# Design review: antibody Fv variants against a Nocardia DUF3263 protein

The target was a DUF3263 domain-containing protein from Nocardia. Its binding site consisted of a short helix, the loop that follows it and parts of the neighboring helices, forming a largely hydrophobic patch with charged edges.

Target sequence: MNYDSSWVRSSMSQLGFLQSARSIDAELGPLIDFAIRWAPFGGADCGDLLISFGVGRRSFVEMVHAGLRPRRTDNQQVRWLKRRLLDALASAWHVDTAASPGSVR

Starting Fv: VH: QVQLVQSGAEVKKPGSSVKVSCKASGYTFSKSVISWVRQAPGQGLEWMGRIGILISTTNYAQKFQGRVTITADKSTSTAYMELSSLRSEDTAVYYCARIVRLTDFGFALLYWGQGTTVTVSS VL: QSVLTQPPSASGTPGQRVTISCSGSSSNIGAHGANWYQQLPGTAPKLLIYDNNKRPRGVPDRFSGSKSGTSASLAISGLQSEDEADYYCAAWDKSLEVNVFGGGIKLTVL

The two are predicted to dock like this:
């Protein structure tokens, strides 16, 4: 997966659609927005996460996963977008990705 | 000037609950993280939990899981810590403190409230 | 029962140098370094040292800190009677995703 500026713009549009469909808890929007914007960098470091959200990297990834979990009432398009976005973010933000400065510390 | 001002001392009976407030001023409250730390008489500092205020993300020490609830009200710039099912060993001074990032790897509790004494007695 | 280990007490005489130790692990002090807090009787803790060896504004340079592996040290030179206090080491623990404290050390100035 190539997490370039084009991917970020597309993913932000997908988040916007999911929000307008009211398929994501409103309070989790900023968290998923942040996850998308940091995906090209392999995620944010734990200092940025602590100051922004009061969480560590592992807990942040778990919250992203929970926030994009399909609901029983989601239609097929919403379920597909959530799955696609979740898989991409889980890959980009994987806590055992060793190259990121945040993942080392 | 950053300030954290806590609510006054409380005397509580065993089995009841206490809710301590921590009013912040002098900085952007909604983009901050507040920790709660307590200290029983003659004892050390004990971390209870924290709240990332932006989306109300909480993390609690396992010892307090199920009894502690940390909340925040952005409109009043106030954080709260509520401890339920109080026992005599919960008698302590309760502090709120703000986590600050001072360097790339240095983040610490730089600003502390004055403390709130909670006494649990029958 | 603290995650970071400190001796319960230490003592020194005015003018001397005292070193206060703190033992942690690779998930806390080893990864993110140590902070130190001073607590005078009847007061809230005060940040004394952050990021192993850095002093916030207003902390005299006779307070210094260091880290070696998973352990941290606080040194106080030119010891004064007002240094009689409790001292706590602290660190972020990346595995637990919490702030951890040492048990505190009571410094007595004889």
């Amino acid at each position: 997966m190539n997490y370039d500026s084009s991917w970020v713009r597309s993913s932000m549009s997908q988040l916007g659609f999911l929000q307008s469909a009211r398929s994501i808890d409103a309070e989790l929007g900023p968290l998923i927005d942040f996850a998308i914007r940091w995906a090209p960098f392999g995620g944010a470091d734990c200092g940025d996460l602590l100051i922004s959200f009061g969480v560590g990297r592992r807990s942040f990834v778990e919250m992203v996963h929970a926030g994009l979990r399909p609901r029983r009432t989601d239609n097929q398009q919403v379920r597909w977008l959530k799955r696609r976005l979740l898989d991409a973010l889980a890959s980009a933000w994987h806590v055992d990705t060793a190259a990121s400065p945040g993942s080392v510390r | 000037q950053v300030q954290l001002v806590q609510s006054g001392a409380e005397v509580k009976k065993p089995g009841s609950s206490v809710k301590v407030s921590c009013k912040a001023s002098g900085y952007t409250f909604s983009k901050s993280v507040i920790s709660w730390v307590r200290q029983a008489p003659g004892q050390g500092l004990e971390w209870m939990g924290r709240i990332g205020i932006l989306i109300s993300t909480t993390n609690y020490a396992q010892k307090f899981q199920g009894r502690v609830t940390i909340t925040a009200d952005k409109s009043t710039s106030t954080a709260y810590m509520e401890l339920s099912s109080l026992r005599s060993e919960d008698t302590a001074v309760y502090y709120c403190a703000r986590i600050v990032r001072l360097t790339d790897f240095g983040f610490a509790l730089l600003y502390w409230g004055q403390g709130t004494t909670v006494t649990v007695s029958s | 029962q603290s995650v970071l280990t400190q001796p319960p007490s230490a003592s020194g005489t005015p003018g001397q140098r005292v070193t206060i130790s703190c033992s942690g692990s690779s998930s806390n002090i080893g990864a993110h370094g140590a902070n130190w807090y001073q607590q005078l009787p009847g007061t809230a803790p005060k940040l004394l040292i952050y990021d192993n060896n850095k002093r916030p504004r207003g902390v005299p340079d006779r307070f210094s800190g260091s880290k070696s592996g998973t352990s941290a040290s606080l040194a106080i030179s030119g010891l004064q009677s007002e240094d009689e206090a409790d001292y706590y080491c602290a660190a972020w623990d990346k595995s637990l995703e919490v702030n951890v404290f040492g048990g505190g050390i009571k410094l007595t100035v004889l």

Every structure and every effect on binding described here was predicted by computation, and none was measured. Residues are numbered sequentially along each chain, without an antibody numbering scheme.

In the starting model, CDR-H3 lay against target Gly47, Leu50 and Ile51, near the acidic Asp45 and Asp48. CDR-H2 covered target Phe53 and Gly54, and CDR-L3 reached target Leu50, Gly56, Arg58 and Ser59. Each step made one or two replacements in the template, meaning the best design up to that point, and was compared with it.

## 1. VL Lys94 to Asp

With VL Lys94 changed to Asp, predicted binding was much stronger. The lysine, in CDR-L3, had only grazed target Val104 and Arg105, and the aspartate was just as lightly in touch with target Cys46 and Arg58. Direct contacts did not explain so large a gain. Charge may have, since an acid should suit a position near target arginines better than a base does. This variant became the template.

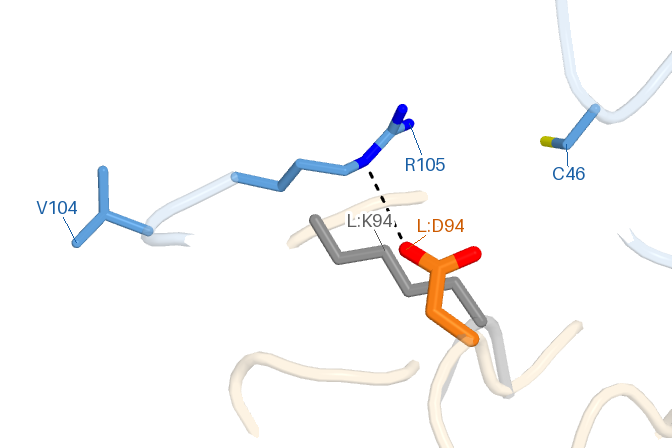
VL Lys94 to Asp, with the old side chain in gray, the new one in orange and target Cys46, Val104 and Arg105 in blue. Throughout, dashed lines are the polar contacts of just the one model drawn; some don't hold up in repeat predictions, and the text doesn't count them.

## 2. VL Ser26 to Asp and VL Trp92 to Asn

The pair VL Ser26 to Asp and VL Trp92 to Asn scored below the template and was dropped. VL position 26 had no steady target contact in either form. The tryptophan had rested against target Leu50 and Gly56, whereas the small, polar asparagine made no lasting contact. The pose shifted, and CDR-L3 lost its hydrogen bonding to target Arg58. Removal of the aromatic ring was the likelier cause.

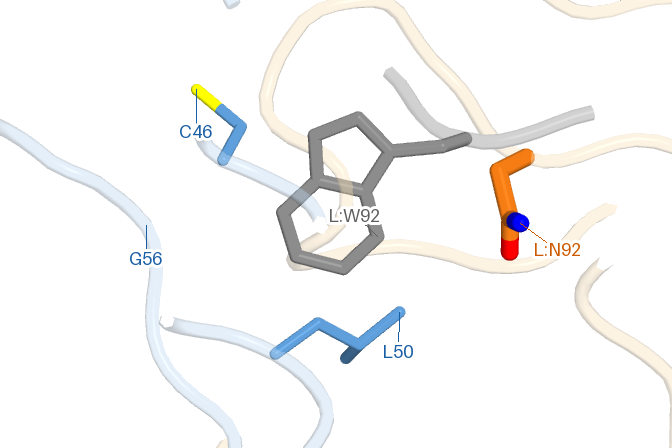
VL Trp92 to Asn, shown with target Cys46, Leu50 and Gly56.

## 3. VH Phe107 to Trp and VL Ser26 to Asp

Combining VH Phe107 to Trp with VL Ser26 to Asp left predicted affinity about level, so the template stayed. The larger CDR-H3 ring kept the packing against target Gly47 and Leu50 and extended to Cys46, with no evident benefit. VL Asp26 again made no steady contact. Its apparent harmlessness here supported attributing the loss in step 2 to VL Asn92.

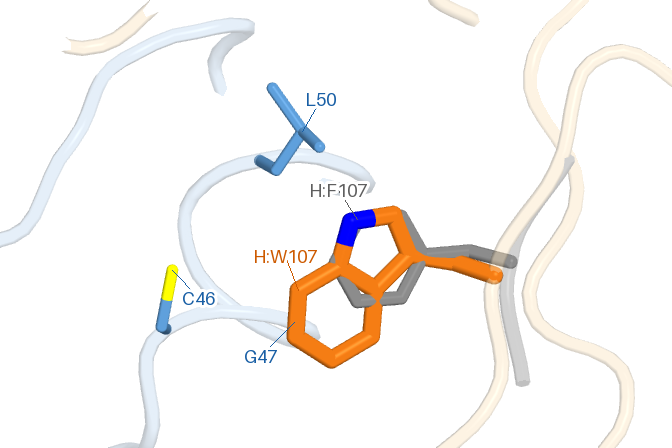
VH Phe107 to Trp beside target Cys46, Gly47 and Leu50.

## 4. VH Arg50 to Asp

Changing VH Arg50 to Asp made little difference to predicted binding, and the arginine was retained. In CDR-H2, it had touched target Leu50 and Gly54 and hydrogen-bonded to the Gly54 backbone. Aspartate kept only the packing against Gly54, and nearby contacts rearranged, with VH Ile99 losing target Leu50. Tolerance of a charge reversal suggested that the arginine's hydrogen bond contributed little on balance.

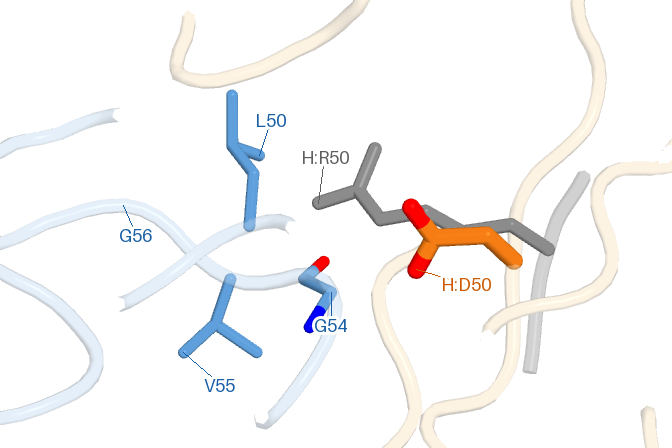
VH Arg50 to Asp, with target Leu50, Gly54, Val55 and Gly56.

## 5. VH Asp104 to His and VL His32 to Asp

Predicted affinity fell when VH Asp104 to His was paired with VL His32 to Asp, and neither was kept. VH position 104 only brushed target Asp45 before and after. VL His32, in CDR-L1, had packed against target Cys46, and aspartate gave up that contact. The lost packing, or a new negative charge near the acidic end of the target helix, could have been responsible, though neither replacement was tested alone.

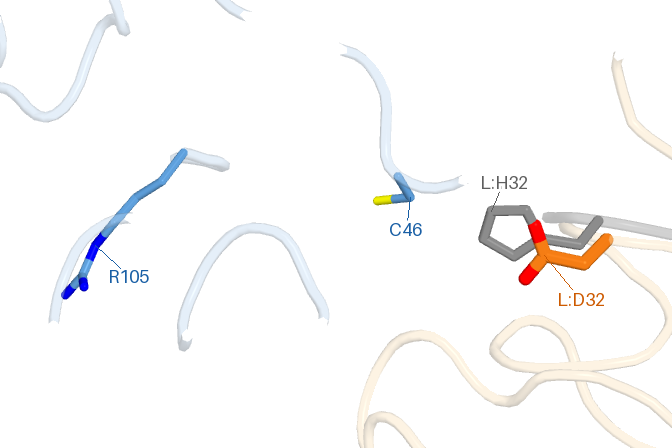
VL His32 to Asp, shown with target Cys46 and Arg105.

## 6. VH Arg101 to Leu and VH Phe105 to His

The variant carrying VH Arg101 to Leu and VH Phe105 to His came out ahead in the prediction. Leucine gave up the arginine's salt bridges to target Asp45 and Asp48 but still lay against Gly47 and Ile51. Histidine formed a hydrogen bond to target Asp45, where phenylalanine had held no steady contact. Elsewhere, VH Ile55 lost touch with target Pro30.

Exposed salt bridges often barely repay the cost of shedding water, which may be why nonpolar packing sufficed. The credit could not be divided between these CDR-H3 replacements, and both entered the template.

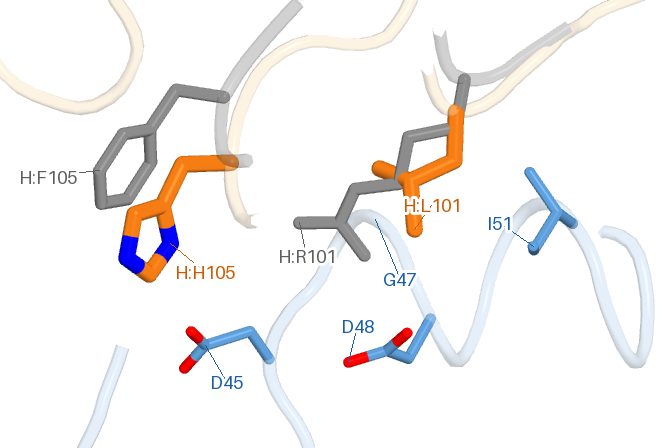
VH Arg101 to Leu and VH Phe105 to His, with target Asp45, Gly47, Asp48 and Ile51.

## 7. VH Thr57 to Leu and VH Phe107 to Val

VH Thr57 to Leu together with VH Phe107 to Val weakened predicted binding, leaving the template unchanged. Leucine preserved the threonine's packing against target Val55 and Met63 but could not reproduce its hydrogen bond to the target Phe53 backbone. Valine reached only target Gly47, whereas the phenyl ring had also covered Cys46 and Leu50. Either loss could have accounted for the result.

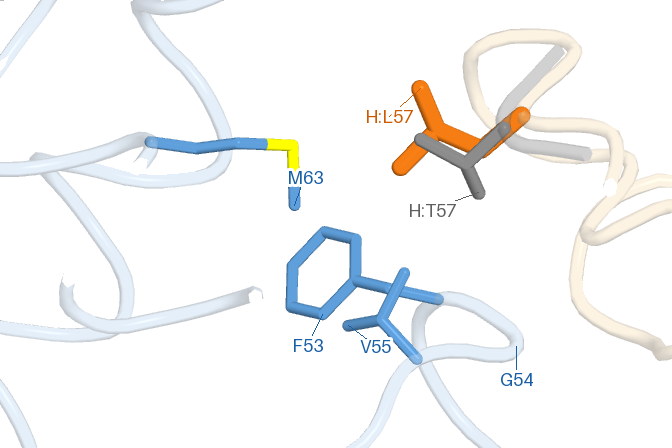
VH Thr57 to Leu among target Phe53, Gly54, Val55 and Met63.

## 8. VH Ile53 to Leu and VH Thr57 to Asn

With VH Ile53 to Leu and VH Thr57 to Asn, predicted affinity rose. VH position 53 had no steady target contact either way. Asparagine kept the hydrogen bond to the target Phe53 backbone and the contact with Met63, while letting go of Val55. New packing appeared between VH Val33 and target Phe53, VH Leu54 and target Ser52, and VH Ile55 and target Leu28, although some contact with target Leu50 and Gly56 disappeared.

The pair may have seated CDR-H2 more favorably, but the separate contributions were unknown. Both were carried forward.

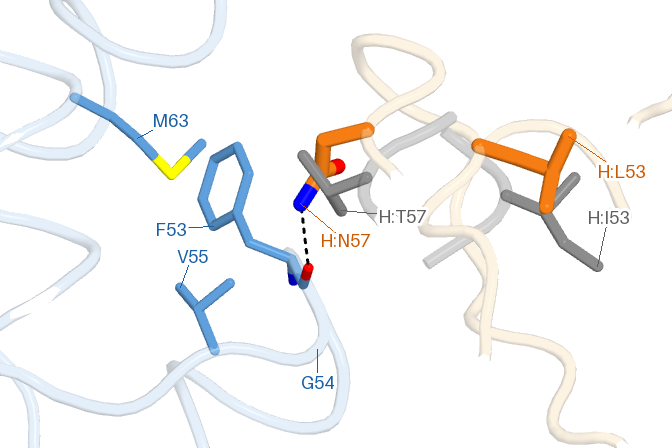
VH Thr57 to Asn and VH Ile53 to Leu, with target Phe53, Gly54, Val55 and Met63.

## 9. VH Leu54 to Ile and VH Ile99 to Glu

The combination of VH Leu54 to Ile and VH Ile99 to Glu scored far below the template and was discarded. VH Leu54 had lain against target Ser52 and Phe53, and VH Ile99 against target Leu50. The variant could not be placed reliably, so its contacts were unknown. A carboxylate beside the hydrophobic target Leu50 was a plausible problem, though altered branching at VH position 54 may also have mattered.

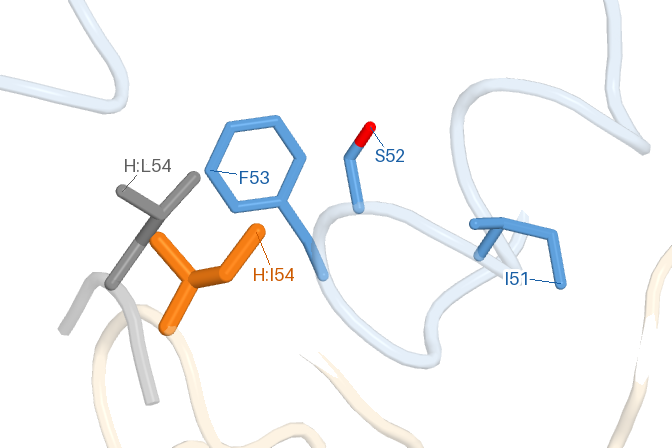
VH Leu54 to Ile, shown with target Ile51, Ser52 and Phe53.

## 10. VL Trp92 to Met

The single replacement VL Trp92 to Met made predicted binding much weaker and was not adopted. In this template the indole spanned target Cys46, Leu50 and Val55. With methionine, no dependable model of the complex emerged. Hydrophobicity alone seemed insufficient here, perhaps because a flexible chain cannot supply the broad, rigid face of a ring.

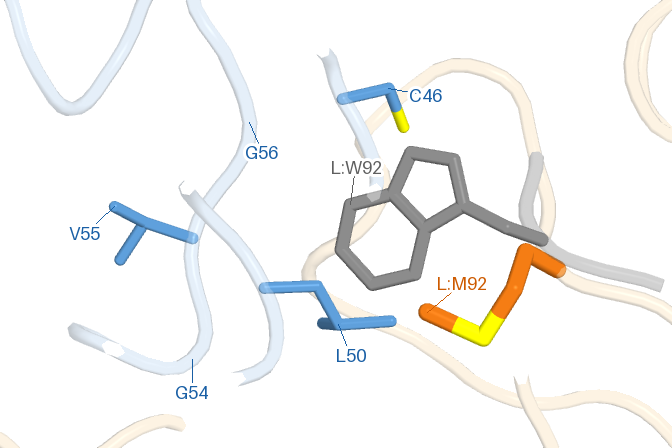
VL Trp92 to Met, with target Cys46, Leu50, Gly54, Val55 and Gly56.

## 11. VH Ile55 to Leu and VL Asp94 to Gly

Pairing VH Ile55 to Leu with VL Asp94 to Gly put the design far behind in the prediction, and the template stood. The isoleucine had touched target Leu28, Pro30, Leu31 and Phe53, of which leucine retained only Leu31 and Phe53. Neighboring VH contacts with target Ser52, Phe53 and Met63 also went. Glycine removed the acid that had grazed target Arg58 and may have loosened CDR-L3. Poorer fit and lost charge could both have contributed.

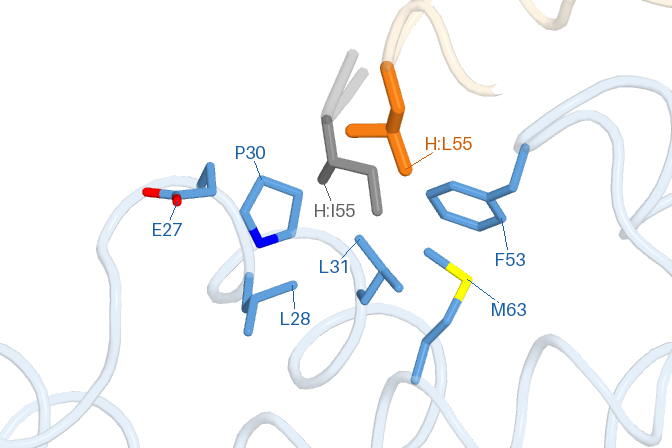
VH Ile55 to Leu among target Glu27, Leu28, Pro30, Leu31, Phe53 and Met63.

## 12. VH His105 to Tyr and VL His32 to Ala

After VH His105 to Tyr and VL His32 to Ala, predicted affinity fell sharply, so both were set aside. VH His105 only skimmed target Asp45 in this template, as did tyrosine. Alanine lost the VL histidine's contact with target Cys46, and VL Trp92 lost that cysteine too. Together with step 5, this suggested a role for VL His32, although a second replacement clouded both comparisons.

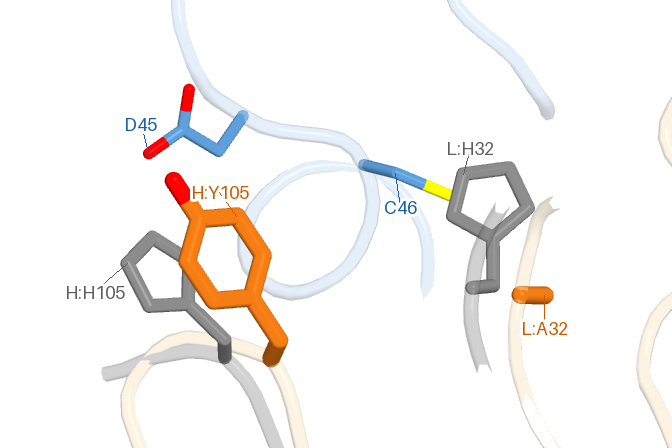
VH His105 to Tyr and VL His32 to Ala, with target Asp45 and Cys46.

## 13. VL Trp92 to Tyr

VL Trp92 to Tyr scored below the template, and tryptophan stayed. Tyrosine still covered target Cys46 and Leu50 and added a hydrogen bond to the target Gly56 backbone. It no longer reached target Val55, however, and VH Phe107 lost contact with target Cys46. The new bond apparently did not make up for the smaller ring, though the penalty was milder than with methionine.

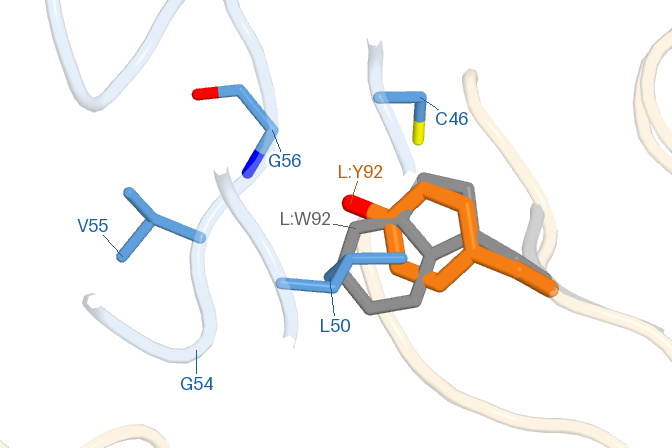
VL Trp92 to Tyr beside target Cys46, Leu50, Gly54, Val55 and Gly56.

## 14. VH Arg50 to Lys and VH Asn57 to Asp

With VH Arg50 to Lys and VH Asn57 to Asp, predicted binding was far weaker, and the pair was rejected. The old side chains had hydrogen-bonded to the backbone of target Gly54 and Phe53, respectively, and the variant gave no trustworthy pose. Because VH position 50 had tolerated aspartate in step 4, suspicion fell on VH Asp57, whose charged side chain cannot donate a hydrogen bond. That earlier test used a different template, so lysine was not cleared.

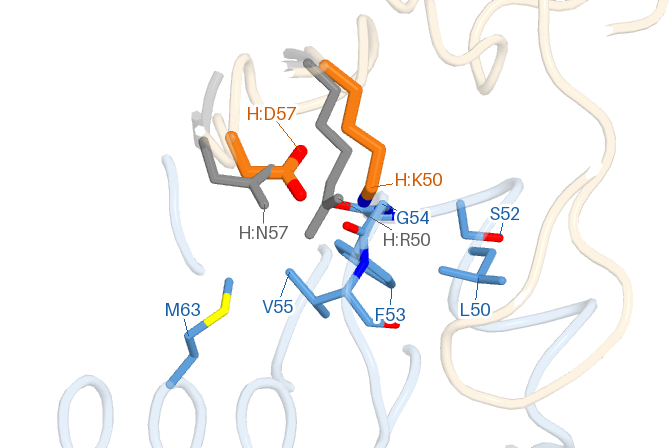
VH Asn57 to Asp and VH Arg50 to Lys, overlaid on the template's pose, with target Leu50, Ser52, Phe53, Gly54, Val55 and Met63.

## 15. VH Ser32 to Asp

On its own, VH Ser32 to Asp lowered predicted affinity and was not retained. This CDR-H1 position made only glancing contact with target Ile51 in both forms, while VH Leu54 traded target Ser52 for Pro30. These small changes did not clearly explain the decline.

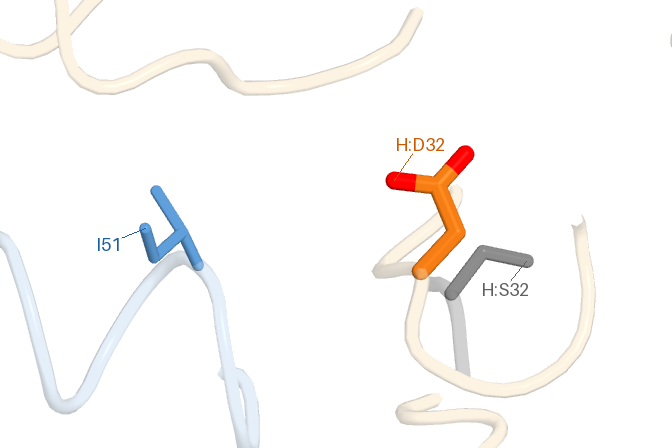
VH Ser32 to Asp near target Ile51.

## 16. VH Asn57 to Leu and VH Asn59 to Leu

The double replacement VH Asn57 to Leu and VH Asn59 to Leu came out far behind in the prediction and was dropped. VH Leu57 packed against target Phe53 and Met63 but lacked the asparagine's hydrogen bond to the backbone. VH position 59 had no steady contact in either form. Elsewhere, VH Val33, VH Ile55 and VL Trp92 lost target Phe53, Leu28 and Val55, respectively. As in step 7, the missing hydrogen bond was a plausible cause but was not isolated.

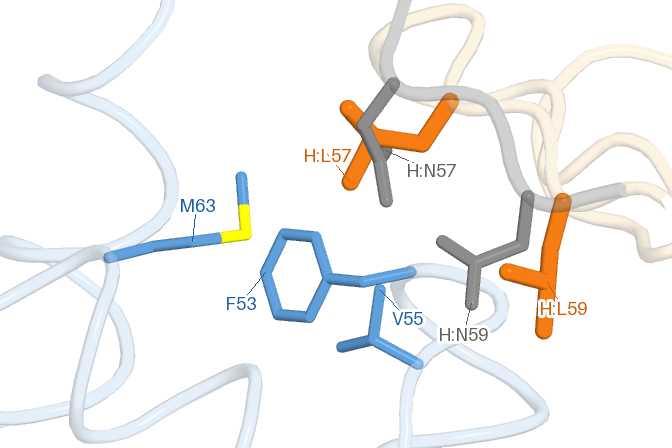
VH Asn57 to Leu and VH Asn59 to Leu, with target Phe53, Val55 and Met63.

## 17. VH Val33 to Leu

Changing VH Val33 to Leu caused a steep fall in predicted affinity, and valine was kept. It had nestled against target Ile51, Ser52, Phe53 and Gly54, where the helix turns into the loop. The leucine variant had no reliable placement on the target. This close-fitting CDR-H1 position probably lacked room for a longer side chain.

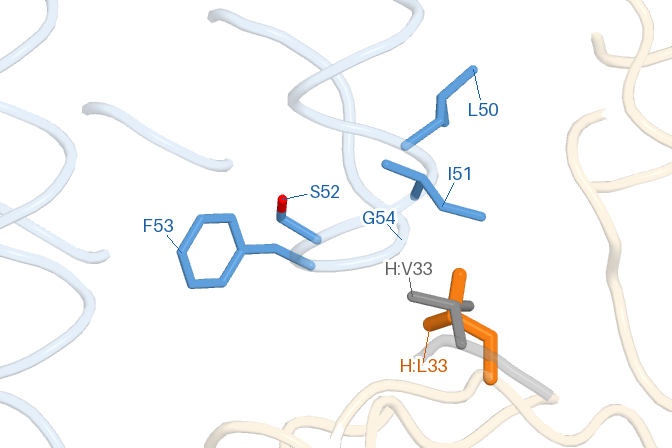
VH Val33 to Leu, shown with target Leu50, Ile51, Ser52, Phe53 and Gly54.

## The best design and what the predictions favored

The best design was the template established in step 8, with predicted binding much stronger than that of the starting Fv. It carried VL Lys94 to Asp, VH Arg101 to Leu, VH Phe105 to His, VH Ile53 to Leu and VH Thr57 to Asn.

Final Fv: VH: QVQLVQSGAEVKKPGSSVKVSCKASGYTFSKSVISWVRQAPGQGLEWMGRIGLLISNTNYAQKFQGRVTITADKSTSTAYMELSSLRSEDTAVYYCARIVLLTDHGFALLYWGQGTTVTVSS VL: QSVLTQPPSASGTPGQRVTISCSGSSSNIGAHGANWYQQLPGTAPKLLIYDNNKRPRGVPDRFSGSKSGTSASLAISGLQSEDEADYYCAAWDDSLEVNVFGGGIKLTVL

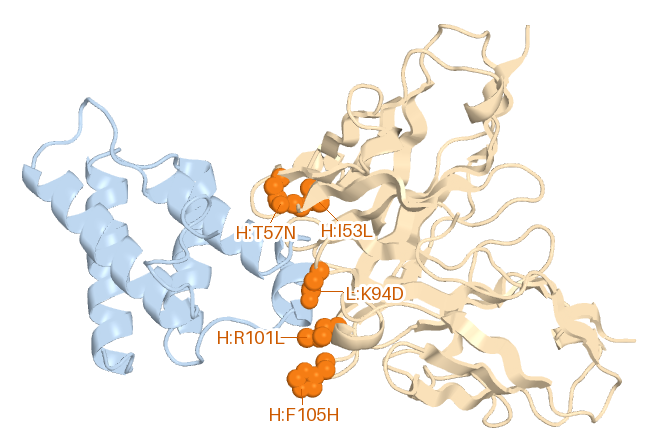
The whole final complex, with the target in pale blue, the binder in pale orange and side chains that differ from the start as orange spheres.

The predictions favored closely fitted nonpolar packing along target Cys46 to Val55. Single replacements gave the clearest evidence, supporting a compact valine at VH 33 and a broad tryptophan ring at VL 92. Paired replacements suggested, less firmly, an aromatic residue at VH 107, histidine at VL 32, and aliphatic side chains like VH Leu54, Ile55, Ile99 and Leu101.

Around that core, the preferred designs had a neutral hydrogen-bond donor at VH 57 for the target Phe53 backbone, and aspartate instead of lysine at VL 94. VL Glu97 engaged target Arg58 and Ser59 but was never varied. The predictions argued against a longer side chain at VH 33, a smaller one at VL 92 and an acid at VH 32. More tentatively, they also disfavored leucine at VH 57 and acids at VH 57, VH 99 or VL 32.